# Nanobody substitutions against an AlpA family phage regulatory protein

The nanobody covered a patch of helices and connecting loops on its target, a bacterial AlpA family phage regulatory protein. The patch mixed exposed backbone with hydrophobic and charged side chains.

Target sequence: MRNRLLRSAVMDQRTPYKRERRRELEKLGLHPPRIMLSARCAVWLEQEVDRWQAALAAGCNESEVRELVGRMVAEREQGKTSA

Starting nanobody: QVQLQESGGGLVQAGGSLTLSCAVSGLTSSINAVGWFRQAPGKEREFVAAILIILGITYYTDSVKGRFTISRDNAKNTVFLQMNSLKPEDTAVYYCAAPSPSKGSNVYRAESYDYWGQGTQVTVSS

Folding the sequences together gives this model.
Amino acid sequence: MRNRLLRSAVMDQRTPYKRERRRELEKLGLHPPRIMLSARCAVWLEQEVDRWQAALAAGCNESEVRELVGRMVAEREQGKTSA
Amino acid sequence: QVQLQESGGGLVQAGGSLTLSCAVSGLTSSINAVGWFRQAPGKEREFVAAILIILGITYYTDSVKGRFTISRDNAKNTVFLQMNSLKPEDTAVYYCAAPSPSKGSNVYRAESYDYWGQGTQVTVSS
């Protein structure tokens, strides 16, 4: 399954957050964490952003969003070890 | 313990505006959402609007979309419901509510909210 990588411009279009607020939310565990391809190139996994947006649309509260983001991080670690 | 107190209700003519306030006190650092519900006589309590406190995402029932705006004070202890273009069918007792931090929740459903204000009457005359 292909995981599409989203750049900052697409994230600015898809979310109501500017770059600084997005960083804050990532630190709080309320937003899918970025992947740094280089010192100045951040990307997000589209599959994770889709799951996150669906949870918000369904009315999940911030406690549930933190749990979802935690699962995303755990899944990334499992993918690293399964290769 | 969290305590919620509504204010700002009253009588207004159709087409008019009101701003409701929900003052939140007590253990406020555990509040992650505030919802507004309303109950007209003889009807069930229905969802109106909600806001997620940190994420800032807002939700509205279809009948108020474009007319009502939920927001919060930057000091984070007060949530507002700005009601514009009021209609007689908006007449109800309006309640603000908050979930407990441990409860899995759907912001749309009253069952997700554990703390409730006493309510404030909004009456819209034709």

All structures and outcomes here came from prediction, not laboratory measurement. Numbering is sequential along each chain rather than by an antibody scheme. Substituted positions belong to the binder and their contact partners to the target. The parent sequence means the best design at that point.

## 1. I54R and L55P

In CDR2, Ile54 and Leu55 packed against target Leu30 and Glu62, and their backbones hydrogen-bonded to Glu62 and, respectively, Arg21 and Tyr17. Set against the parent sequence, this candidate had far inferior predicted binding. No reliable pose emerged. Proline lacks a backbone NH and arginine brought charge near hydrophobic residues, so either could have been responsible.

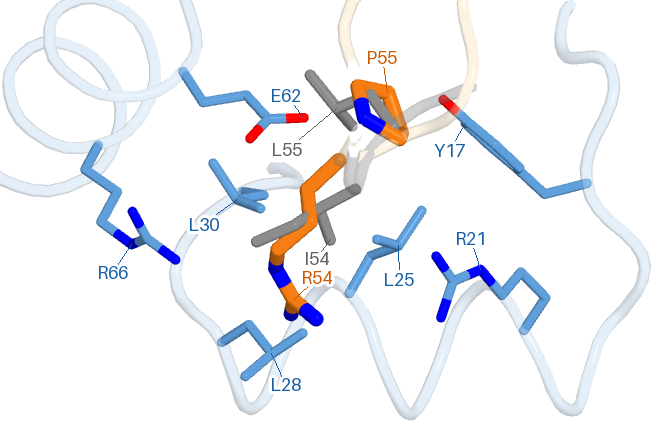
I54R and L55P laid onto the parent's pose near target Arg21, Leu30 and Glu62, with old side chains gray, new ones orange and target residues blue. Throughout, dashed lines are the polar contacts of just the one model drawn; the text counts only contacts that most of the models share.

## 2. I53M and N106F

Ile53 made a backbone hydrogen bond to Glu62, while Asn106 in CDR3 bonded to the backbone of Ala58. Put simply, the pair was predicted to make the binder stick more tightly, and both were carried forward. Met53 only grazed Glu62, but Phe106 lay across Ala58, Gly59 and Cys60. These small residues plausibly offered a good seat for an aromatic ring.

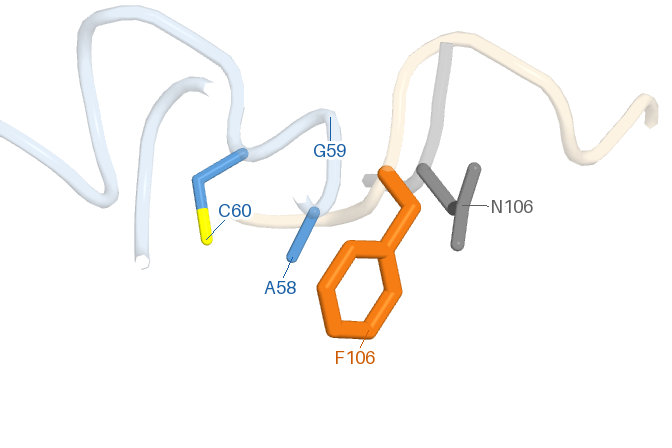
N106F beside target Ala58, Gly59 and Cys60.

## 3. N32K and M53N

Asn32 in CDR1 rested against Glu62, which Met53 brushed. Judged against the parent sequence, the substitutions greatly diminished predicted binding. The complex could not be placed confidently. Lysine might have been too long despite its complementary charge, or asparagine too polar to support CDR2.

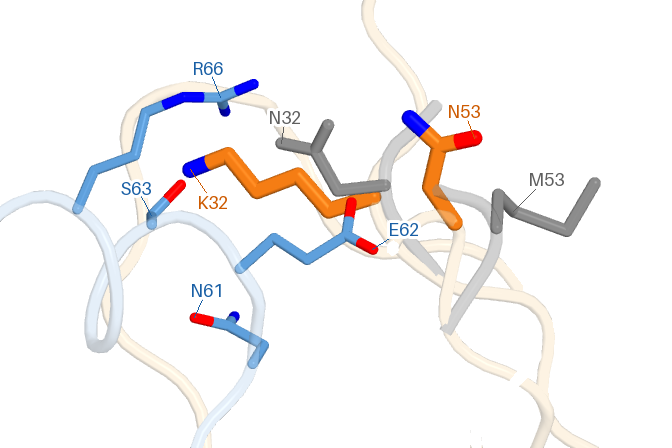
N32K and M53N laid onto the parent's pose near target Asn61, Glu62 and Ser63.

## 4. S105N and Y108S

Ser105 shared a backbone-to-backbone hydrogen bond with Asn61, and Tyr108 lightly touched Ala58 and Gly59. The result was a large predicted affinity loss. Asn105 lacked that bond, Ser108 held no lasting contact, and binder Leu52 stopped packing on Asn61. Either substitution may have unseated CDR3.

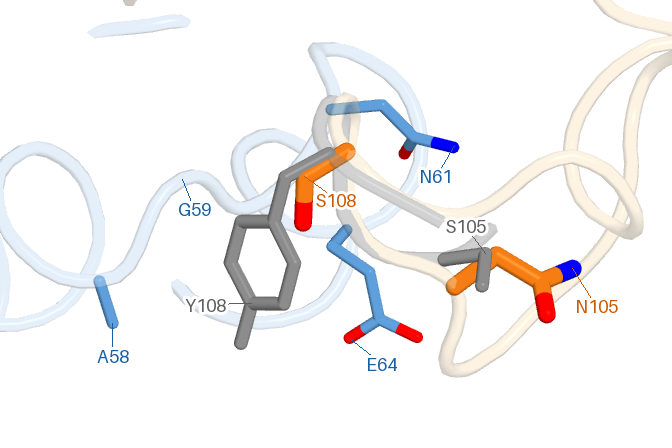
S105N and Y108S near target Ala58, Gly59, Asn61 and Glu64.

## 5. S102D and V107M

Ser102 skimmed Ser63, while Val107 paired backbones with Gly59 and packed on Gly59 and Asn61. Modelled target engagement was sharply reduced. Asp102 found no stable partner, and Met107 kept the backbone bond but lost its packing on Gly59. Binder Ser105 gained a bond to Glu64, while Leu55 lost its packing on Tyr17. These modest changes did not fully explain the drop.

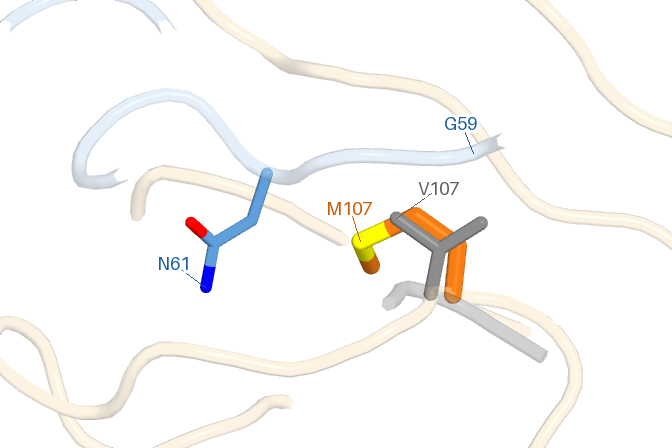
V107M beside target Gly59 and Asn61.

## 6. L55Y and Y59V

Leu55 nestled among Tyr17, Leu25, Leu30 and Glu62. Tyr59 packed on Leu56 and Gly59 and hydrogen-bonded to the Leu56 backbone. The candidate was expected to bind far less tightly than the parent sequence. It gave no dependable pose. Tyrosine may have overfilled the leucine's niche, and valine could not supply the hydroxyl bond.

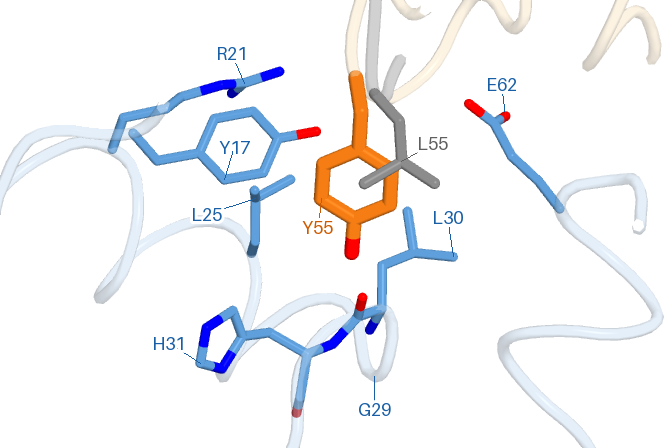
L55Y laid onto the parent's pose among target Tyr17, Leu25, Leu30 and Glu62.

## 7. I54H and S105G

Ile54 packed on Leu30 and Glu62, and Ser105 paired with the Asn61 backbone. Predicted binding proved superior, and this candidate became the parent sequence. His54 kept its backbone bonds, reached Leu28 and added a side-chain hydrogen bond to Glu62. Gly105 kept the Asn61 pairing and gained a backbone bond to Glu64, as binder Ser102 did to Ser63. Histidine probably suited this partly polar site, while glycine may have let CDR3 settle closer.

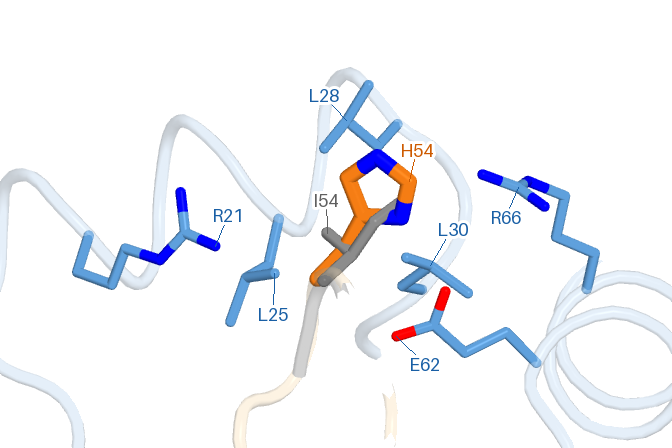
I54H among target Arg21, Leu28, Leu30 and Glu62.

## 8. G105P and V107T

Gly105 bonded to Asn61 and Glu64, and Val107 to Gly59, all through their backbones. The pair was predicted to loosen the binder's grip greatly. Pro105 only grazed the target, Thr107 had no persistent contact, and binder Asn32, Leu52 and Met53 each lost an interaction. Proline's rigidity and missing NH probably disrupted the pairing, though threonine may have contributed.

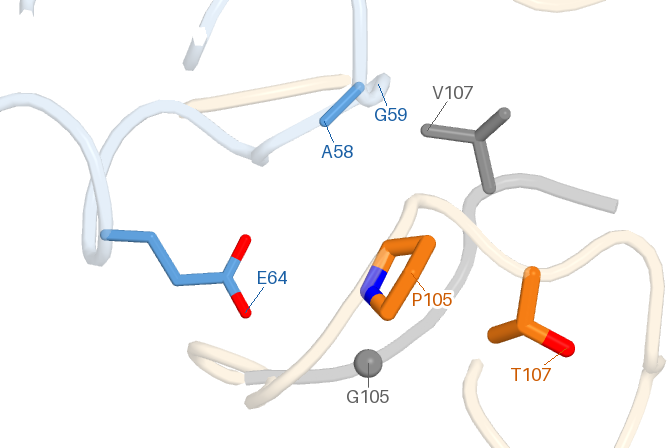
G105P and V107T near target Ala58, Gly59 and Glu64, with the old binder laid onto the new pose.

## 9. I57F and G104S

Ile57 lay at the fringe of Tyr17 and Leu56, and Gly104 brushed Asn61, Ser63 and Glu64. The substitutions conferred essentially no change in predicted binding, and the parent sequence stayed. Phe57 packed on Pro16, Tyr17 and Leu56, while Ser104 packed on Glu64 and hydrogen-bonded to Glu67. Losses at binder Asn32 and Ser102 may have offset these gains.

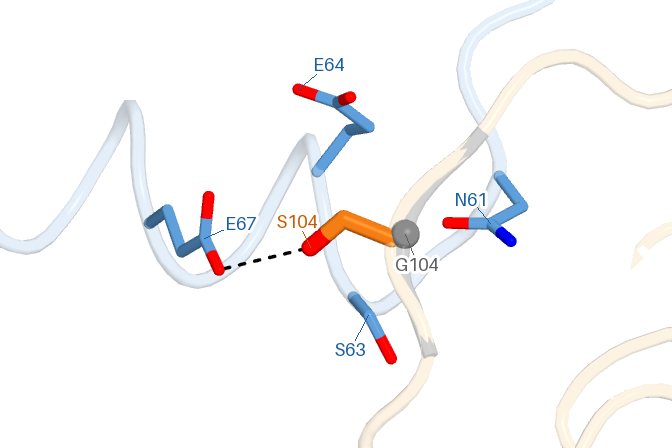
G104S near target Asn61, Ser63, Glu64 and Glu67.

## 10. G104T and G105L

Gly104 made only glancing contact, whereas Gly105 bonded to Asn61 and Glu64. Predicted affinity fell steeply. No credible pose was obtained. Since position 104 had accepted serine, leucine crowding the backbone pairing at 105 seemed the likelier cause, although branched threonine could not be excluded.

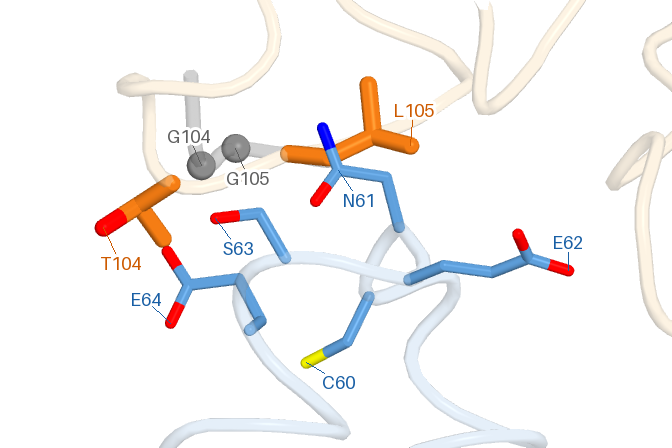
G104T and G105L laid onto the parent's pose along target Cys60 to Glu64.

## 11. H54E and Y59E

His54 bonded to Arg21 and Glu62 and packed on Leu28 and Leu30, while Tyr59 gripped Leu56 and Gly59. Computed engagement was far below that of the parent sequence. The pose was left uncertain. Glutamate at 54 may have repelled target Glu62, and at 59 it replaced aromatic packing with charge.

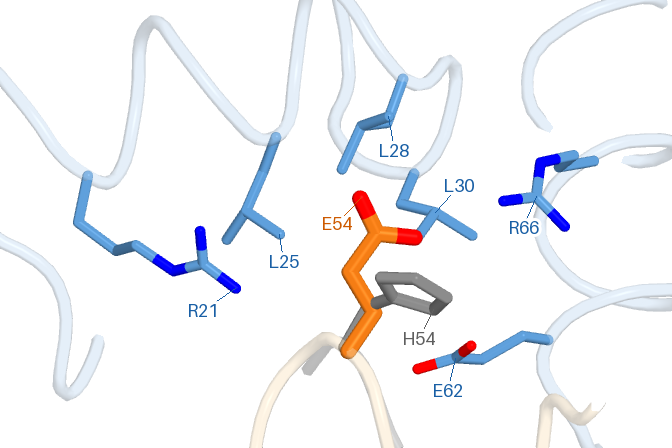
H54E laid onto the parent's pose near target Arg21, Leu28, Leu30 and Glu62.

## 12. I57H and Y108F

Ile57 grazed Tyr17 and Leu56, and Tyr108 grazed Ala58 and Gly59. This candidate was expected to bind much more weakly. Neither new residue held a contact, and binder Asn32, His54 and Leu55 lost packing on Asn61, Leu28 and Leu30, respectively. The old residues may have supported their loops, since their light contacts hardly accounted for the loss.

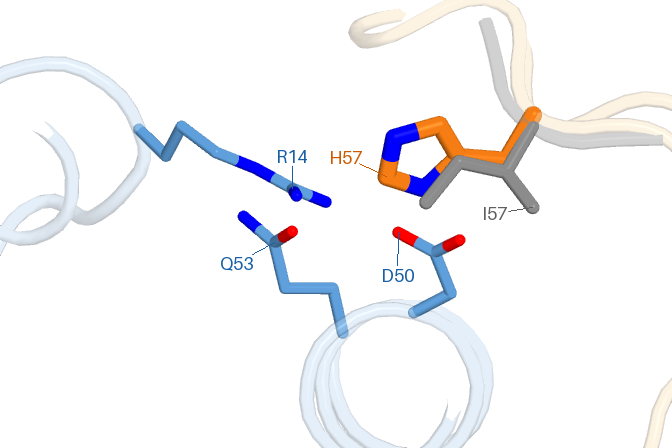
I57H with target Arg14, Asp50 and Gln53, the old binder laid onto the new pose.

## 13. M53L and G105S

Met53 made a backbone bond to Glu62, and Gly105 to Asn61 and Glu64. Beside the parent sequence, predicted binding was far inferior. The pose shifted, both positions lost regular contact, and binder Asn32, Leu52 and Tyr59 lost packing. Serine had worked at 105 earlier, so leucine or the combination may have been responsible; the contacts did not settle it.

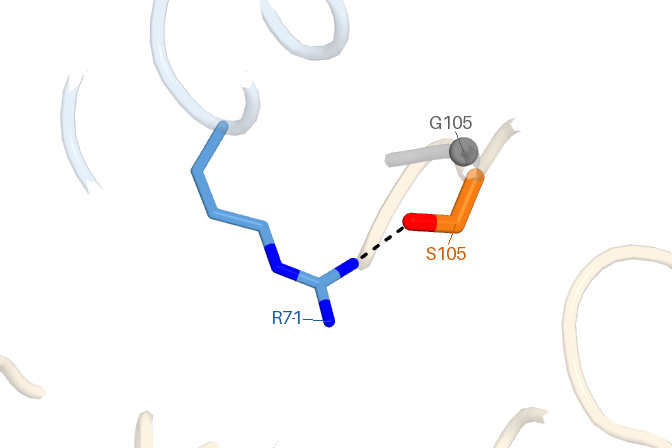
G105S with target Arg71, the old binder laid onto the new pose.

## 14. M53I and G104R

Met53 bonded to Glu62 through its backbone, and Gly104 sat loosely by Asn61, Ser63 and Glu64. Together the substitutions were predicted to make the binder hold more tightly, and both were kept. The restored Ile53 only skimmed Glu62. Arg104 packed on Ser63, Glu64 and Glu67 and formed a salt bridge with Glu64, while binder Gly105 added a bond to Asn61. The acidic pair plausibly outweighed repulsion from nearby target Arg71.

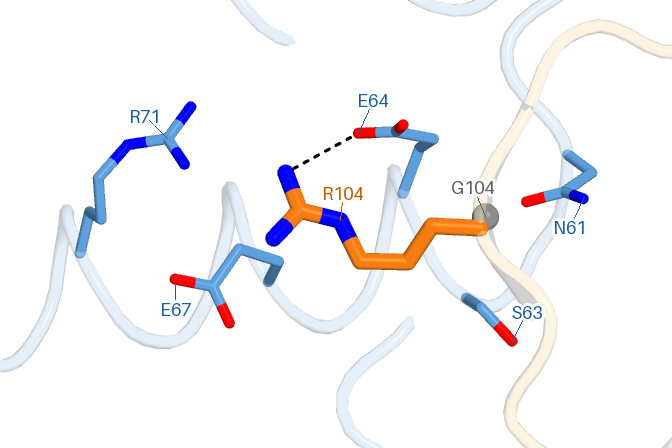
G104R near target Ser63, Glu64, Glu67 and Arg71.

## 15. K103S and G105Q

The backbone of Lys103 bonded to Asn61 and Ser63, and that of Gly105 to Asn61 and Glu64. The pair diminished predicted binding, so the parent sequence was retained. Ser103 preserved both bonds, but Gln105 lost the one to Glu64. Binder Arg104 gained a salt bridge with Glu67 yet stopped packing on it and on Ser63, suggesting that a close fit mattered more than another ion pair.

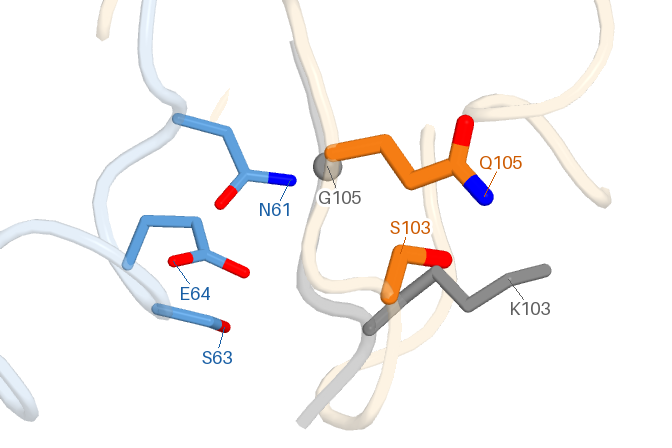
K103S and G105Q beside target Asn61, Ser63 and Glu64.

## 16. L55P and S102Y

Leu55 bonded to Tyr17 and Glu62 and packed on both, along with Leu25, Leu30 and Val65. Ser102 just touched Ser63. The candidate showed a large loss of predicted affinity. No trustworthy pose formed. A second collapse with L55P pointed to proline, although it was never tested alone.

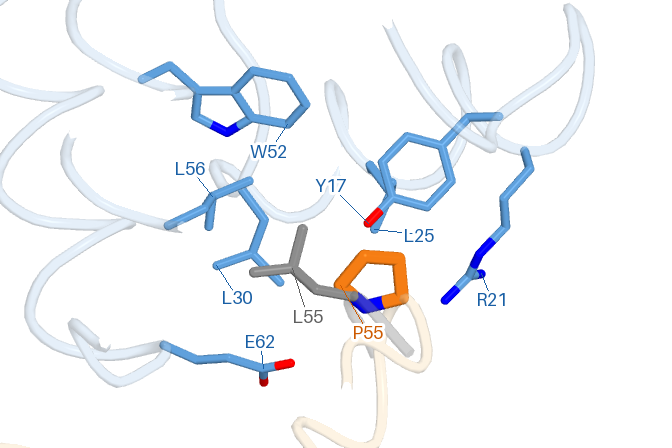
L55P laid onto the parent's pose among target Tyr17, Leu25, Leu30 and Glu62.

## The resulting design and what the target favored

Candidate 14 was the best overall, with a confidently modelled interface and far better predicted binding than the start. It carried I54H, G104R, S105G and N106F, with position 53 back to isoleucine.

Final nanobody: QVQLQESGGGLVQAGGSLTLSCAVSGLTSSINAVGWFRQAPGKEREFVAAILIHLGITYYTDSVKGRFTISRDNAKNTVFLQMNSLKPEDTAVYYCAAPSPSKRGFVYRAESYDYWGQGTQVTVSS

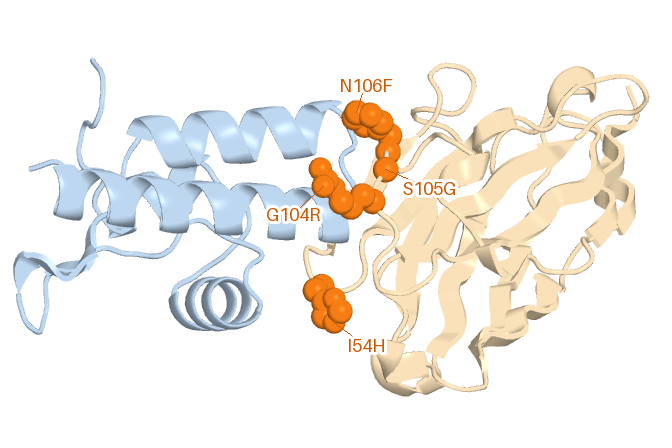
The whole final complex, with the target pale blue, the binder pale orange and side chains differing from the start as orange spheres.

Substitutions always came in pairs, so individual preferences remained inferences. In CDR2, the predictions favored Leu55 in the target's niche around Tyr17, Leu25, Leu30 and Val65. They also favored His54, combining packing with a hydrogen bond to Glu62, and Tyr59 against Leu56.

In CDR3, they favored a backbone running closely along target Gly59 to Glu64, with glycine at binder position 105 and valine at 107. An aromatic ring at 106 covered target Ala58 to Cys60, and a long positive side chain at 104 met Glu64 and Glu67.

The predictions argued against proline at binder positions 55 or 105, bulk at 105, and glutamate at 54 and 59. They also urged caution at binder Ile53, Ser102 and Tyr108, where light contact with the target was no assurance that a substitution would be tolerated.